# A nanobody against a KilA-N domain-containing protein

The starting design was a nanobody (VHH) that laid its three binding loops, or CDRs, along a helical stretch of a KilA-N domain-containing protein from Enterobacterales. All structures and binding effects described here came from computational prediction, and none was measured in a laboratory.

Target sequence: MSTALIILNGVKISTDKQGRYRLNDLHKASGGEAKHQPSLWSTNQQTQALVDLLKKETLGNPIVSIEGRKGGTYACKELVYAYAMWISPEFHLHVIRTFDAVIMSEYKAKQD

Starting nanobody: EVQLVESGGGLVQAGGSLRLSCVASGIDLRISIVAWYRQPPGNERDWVATIVRGSPIYADSVKGRFTVSRDNAKNTLYLQMNSLEPEDTATYYCWDQIDDIWGQGTLVTVSS

A model of the two together, with the target as the first chain:
């Protein structure tokens, strides 16, 4: 199933085949500051606790790291929101509103 | 059918101001994600600003000089450009991210 196009601040947010979003693209969209690298966020204790909760609720892995040229950290929508808040409240709101607008457009199309 | 029509481009001296309009048909700008891009002569399109839910975000190169606003009654998006510089010379496009529809563009030329 294809995932709708998400663009934040001129940066396309890549997805994997399971519809998870590349956090490295969100990092770029947020300004690319070193202190906001996804690896720093993904290894903190509160993030790991959230990942554990998500694993209990679903059968899939909510976050994966891939090496190589198109590698990066790919995360489900809930973790995207948490990452965005970790960066800043302003970025968090922008991400939520963007995802909401895209999701709402898909939802209306399916109900027709 | 979805259509975006830009207007308001022209020749202006450095330091001047210009307001661009993007009139939308077949889409509701209140619920879409709409962006301004510009294409300088001989270059690729560059992101300028995005508005979602009335919340604008700007590229660093235009922050403080450009303002995006929306007139819901006219279903029109505006780009107010102040303190224009020669490097702002470009064809300006509005883009509806949800429908992946571009306008035809409007040329802005800033002379020194």

Residues are numbered sequentially along each chain, without an antibody numbering scheme. In CDR1, I33 rested on the target's T98 and A101. In CDR2, V52 lay against target R97, I57 met H94, and R53 formed a salt bridge with D100. CDR3 placed I98 against the target's V102 and S105. Beside the helical stretch, a target loop offered I7 to the binder's W95 and Q97, and N9 and G10 to framework residue W47.

Each step was compared with the incumbent, the best design up to that point.

## The CDRs along the helical face

The first step combined I31F, V52L and I98K, one substitution in each CDR, and was expected to reduce affinity. Before it, I31 had grazed target A101, V52 had lain against R97, and I98 had covered V102 and S105. The variant could not be placed reliably on the target. Added bulk or a charge on a largely nonpolar patch might have been responsible, but the effects could not be separated.

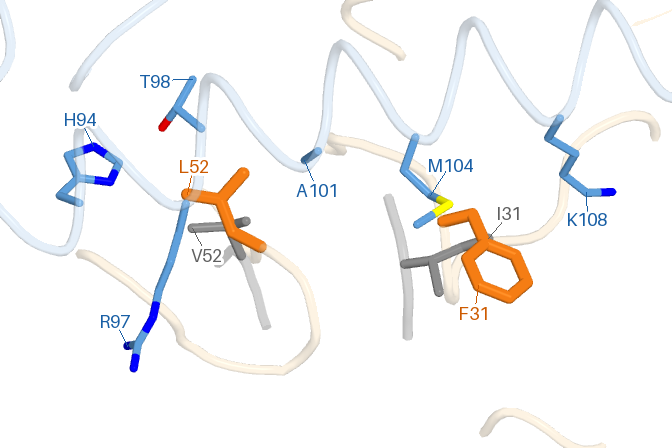
V52L and I31F near target H94, R97, A101 and K108, with old side chains gray, new ones orange and target residues blue. Throughout, dashed lines are the polar contacts of just the one model drawn; the text counts only contacts that most of the models share.

G54E and S55L, made together in CDR2, were expected to enhance affinity, and the pair became the incumbent. Glycine had made no lasting contact, whereas E54 brushed the oppositely charged target R97. Position 55 traded a faint touch on R97 for leucine packing against L93 and H94, and the binder's R53 gained a backbone hydrogen bond to R97. Either substitution could have supplied the benefit.

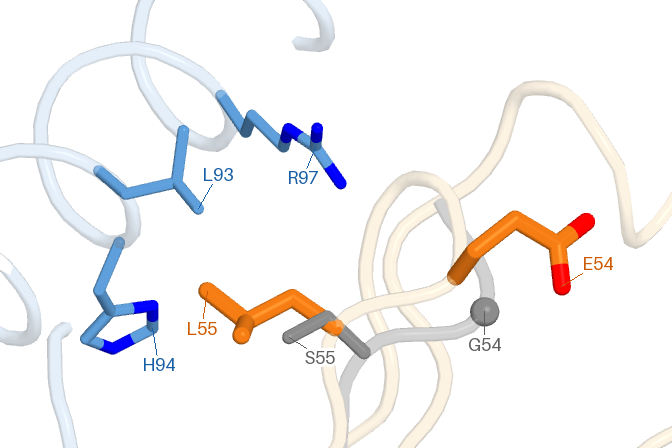
S55L and G54E beside target L93, H94 and R97.

Pairing E54D with I98T was expected to reduce affinity sharply. Aspartate shortened the acidic side chain near target R97, while threonine put a hydroxyl where isoleucine had met V102 and S105. With no dependable model of the complex, the cause remained open.

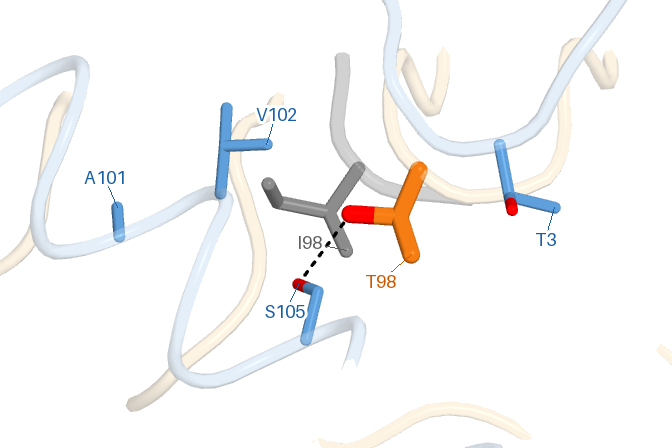
I98T in CDR3 with target A101, V102 and S105.

A large reduction in affinity was also expected from V52W with R53E. Both original residues had leaned on target R97, and R53 had supplied the backbone hydrogen bond and the bridge to D100. No reliable arrangement emerged, plausibly because tryptophan crowded the site or glutamate repelled D100.

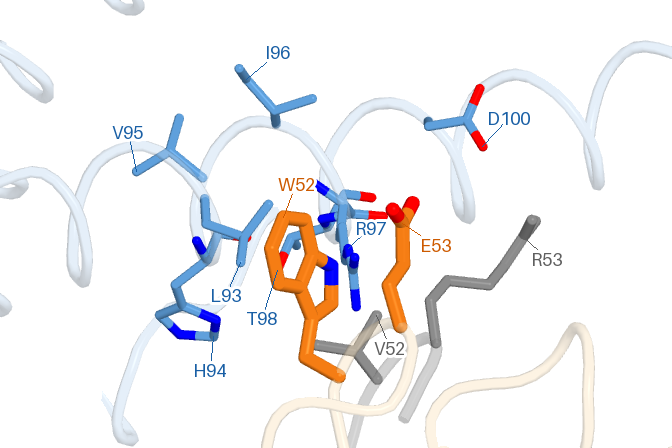
V52W and R53E laid onto the earlier design's pose, near target H94, R97 and D100.

## CDR3 and the target loop

The single substitution W95Y was expected to enhance affinity and was carried forward. Tryptophan had pressed against target I7, which tyrosine only skimmed, but the binder's Q97 gained a hydrogen bond to the I7 backbone. The smaller ring may have let CDR3 settle into a position that suited this bond.

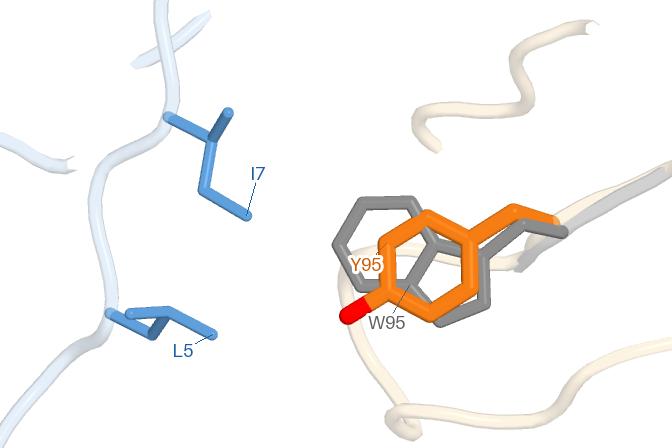
W95Y next to target L5 and I7.

## The surface around target A101

R53K was expected to leave affinity essentially unchanged, so arginine stayed. Lysine preserved the backbone hydrogen bond to target R97 and the contacts with R97 and A101, but lost the salt bridge to D100. Elsewhere, the binder's I31 reached target K108. The bridge itself thus appeared dispensable when a long, positive side chain remained.

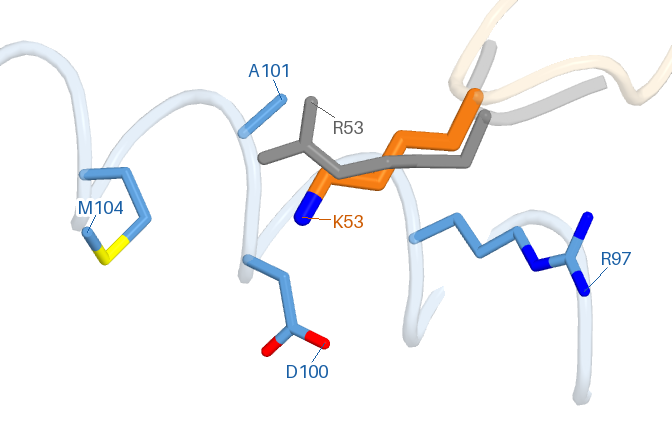
R53K among target R97, D100 and A101.

Trimming CDR1 with I33A was expected to reduce affinity. Isoleucine had covered target T98 and A101, while alanine scarcely reached A101. The binder's I98 picked up contact with A101, but R53 now sat close to the like charge of target R97. Lost nonpolar packing, perhaps compounded by repulsion, was the likely cost.

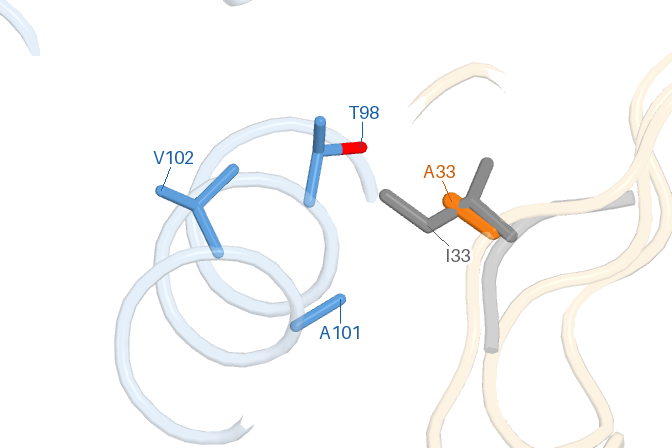
I33A facing target T98, A101 and V102.

For I98L, no appreciable change in affinity was expected, and the incumbent stood. Leucine kept the contacts with target V102 and S105 and added A101. This patch seemed to accept either aliphatic shape.

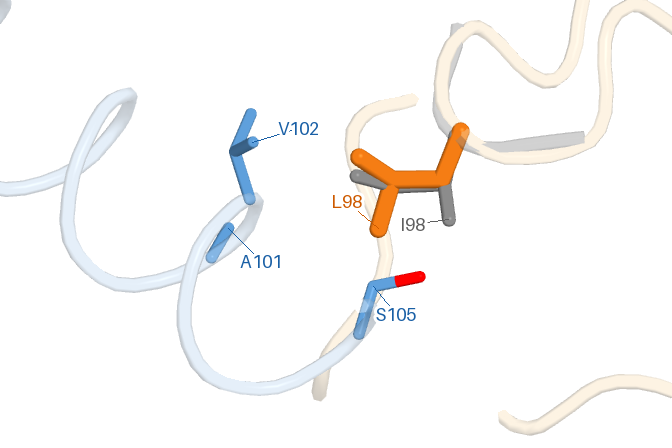
I98L against target A101, V102 and S105.

Together, I33F, I57R and I98F were expected to reduce affinity greatly. They replaced three isoleucines that had met target T98 and A101, H94, and V102 and S105, respectively. The complex could no longer be modelled with confidence, leaving it unclear whether the rings or the new charge mattered more.

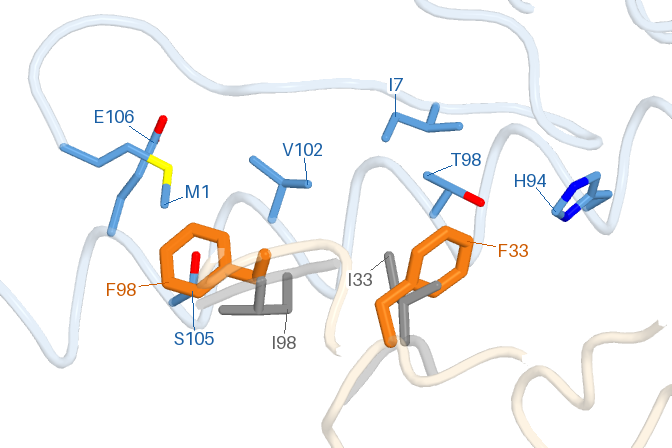
I98F and I33F laid onto the earlier design's pose, near target T98, V102 and S105.

## CDR2 around target H94

I57M was expected to enhance affinity, and methionine joined the incumbent. Isoleucine had engaged only target H94, whereas methionine also reached N9 and E90. Its longer, flexible chain probably helped by spanning the helical surface and the adjacent loop.

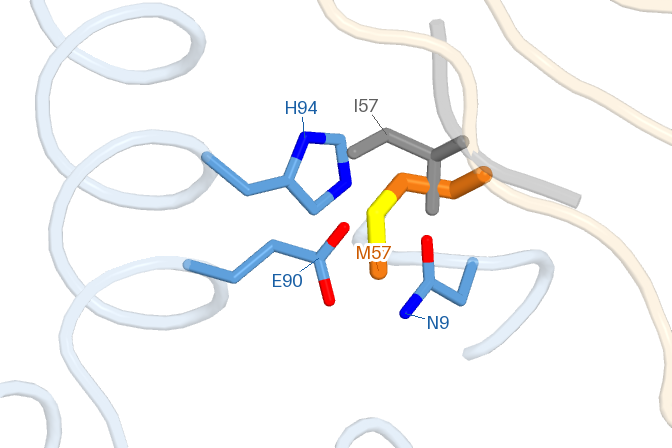
I57M with target N9, E90 and H94.

The reversion L55S was expected to be roughly neutral for affinity and was not adopted. Serine gave up target L93 but stayed against H94, making a backbone hydrogen bond with it and another hydrogen bond with R97. The binder's V52 gained contact with H94, while R53 lost its backbone bond to R97. Polar interactions apparently made up for the leucine's packing.

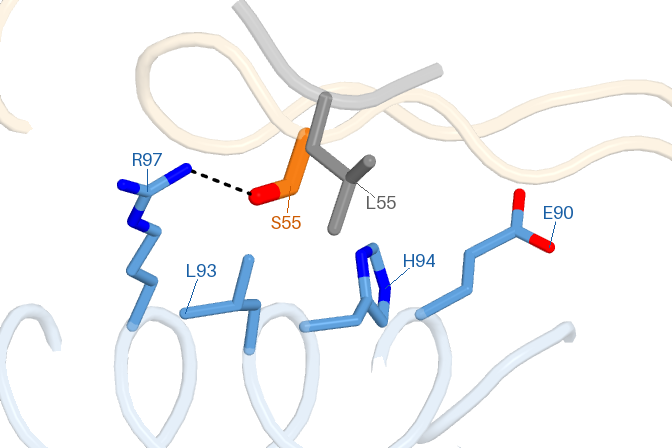
L55S near target L93, H94 and R97.

At the same position, L55I was expected to reduce affinity substantially. Isoleucine left target L93 and H94 for R97, and the R53 backbone bond again disappeared. Branching close to the backbone may have kept it from H94, which both leucine and serine had reached, and it offered no hydroxyl in compensation.

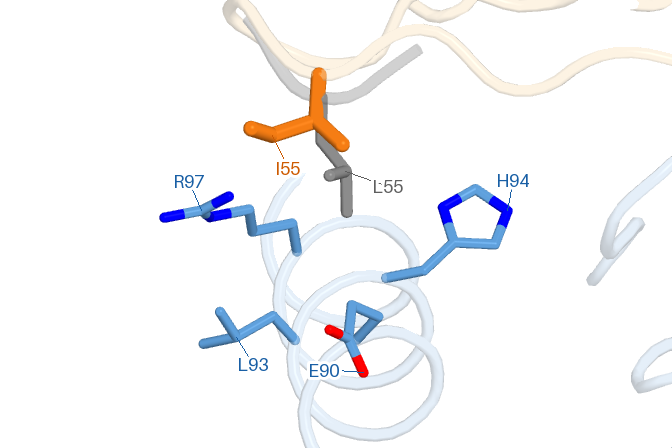
L55I near target L93, H94 and R97.

## CDR1 and CDR2 across the interface

A step combining I31E, V34L and T50V was expected to enhance affinity, and all three entered the incumbent. In CDR1, position 31 exchanged a slight touch on target A101 for a salt bridge with K108, while position 34 had no consistent target contact before or after. In CDR2, V50 lightly met N9 and H94, where threonine had made no stable contact. The charge pair was an attractive explanation, although it was never tested alone.

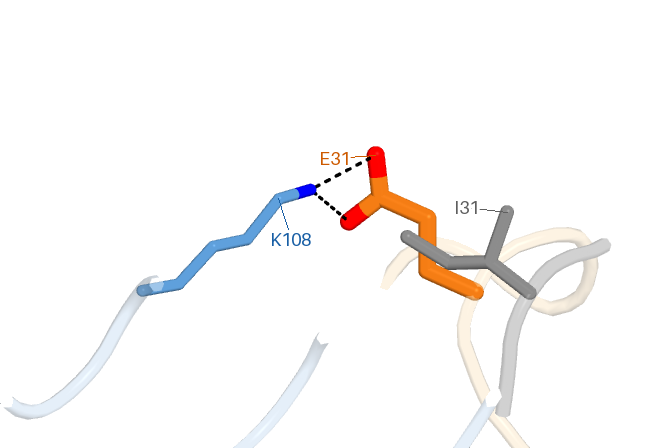
I31E with target K108.

With P56I in CDR2, affinity was expected to fall. Proline had only grazed target E90, and isoleucine made no lasting contact, yet the binder's R53 lost its backbone bond to target R97. Proline's rigid ring may have served mainly to shape the loop.

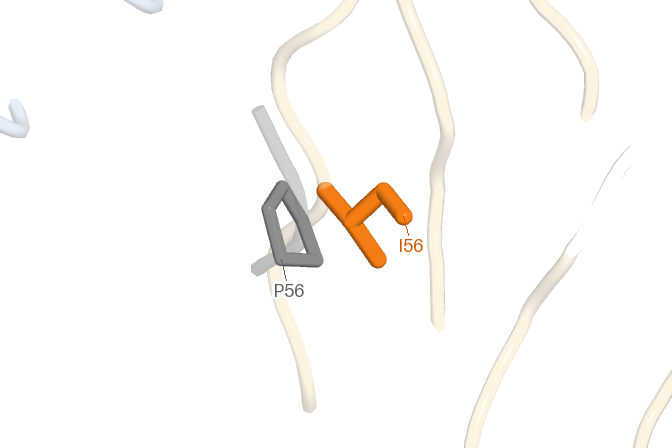
P56I, with no target residue close enough to be drawn.

R53L was expected to reduce affinity severely. Leucine retained the backbone bond to target R97 and lay against R97 and A101, but could not bridge to D100. Elsewhere, the binder's L55 gained contact with R97, while M57 lost N9 and I98 lost A101. Since lysine had been tolerated without the bridge, the penalty probably reflected the loss of positive charge or length, along with these wider shifts.

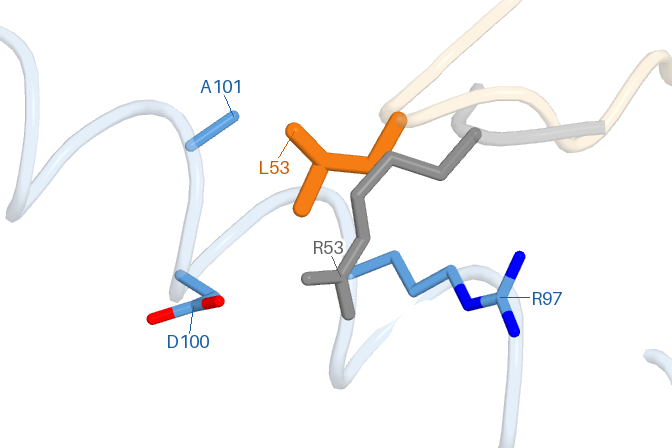
R53L among target R97, D100 and A101.

The CDR1 charge reversal R30E was expected to make little difference to affinity, and the incumbent was retained. Neither side chain engaged the target consistently, which fitted this indifference.

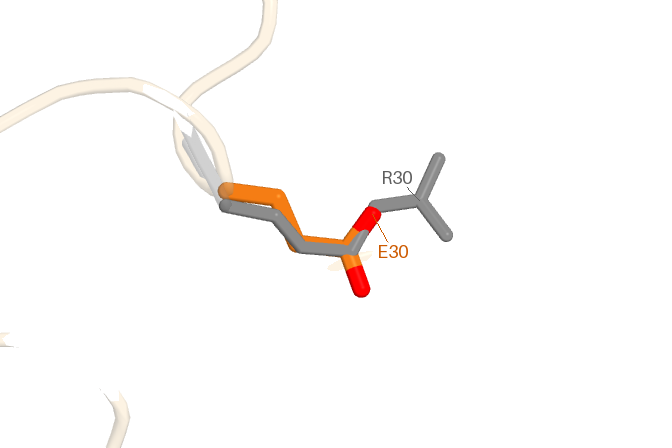
R30E, with no target residue near enough to be drawn.

Combining I33F, E54D and Y95W was expected to reduce affinity markedly. The original residues had covered target T98 and A101, brushed R97 and skimmed I7, respectively, and the variant yielded no trustworthy complex. Y95W undid an earlier predicted gain, but I33F and E54D had each appeared in another unfavorable combination, so no single cause could be assigned.

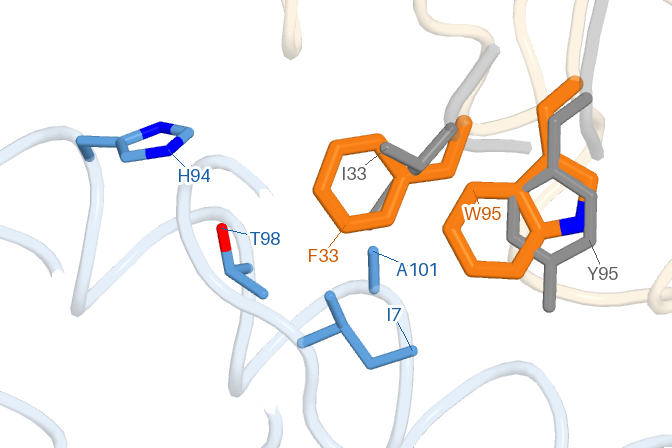
I33F and Y95W near target I7, T98 and A101.

## The assembled interface

The best design carried I31E, V34L, T50V, G54E, S55L, I57M and W95Y. It was expected to enhance affinity greatly over the starting nanobody, and its interface was modelled with confidence.

Best design: EVQLVESGGGLVQAGGSLRLSCVASGIDLRESILAWYRQPPGNERDWVAVIVRELPMYADSVKGRFTVSRDNAKNTLYLQMNSLEPEDTATYYCYDQIDDIWGQGTLVTVSS

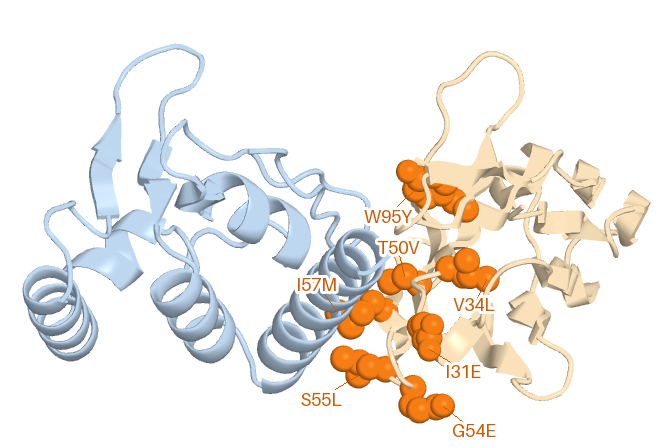
The whole final complex, with the target pale blue, the binder pale orange and side chains that differ from the start as orange spheres.

## What the target asked of a binder

Along the helical face, the predictions favored aliphatic packing flanked by complementary charges. Binder position 33 suited isoleucine over target T98 and A101, and position 98 accepted isoleucine or leucine against A101 and V102. Position 53 called for arginine or lysine near target D100, with V52 resting on R97. The preferred design also paired E31 with target K108 and kept E54 near R97, although neither was assessed alone.

Around target H94, the predictions favored methionine at binder position 57, leucine or serine at 55, and proline at 56. At the target loop, they favored Y95, with the binder's Q97 bonded to the backbone of target I7 and W47 remaining against N9 and G10.

The clearest substitutions to avoid were R53L and L55I, followed by I33A and P56I. Aromatic rings at 31, 33, 52 or 98, larger residues generally at 52, lysine or threonine at 98, glutamate at 53, aspartate at 54 and arginine at 57 appeared only in combinations predicted to bind less well, so the evidence against each was weaker.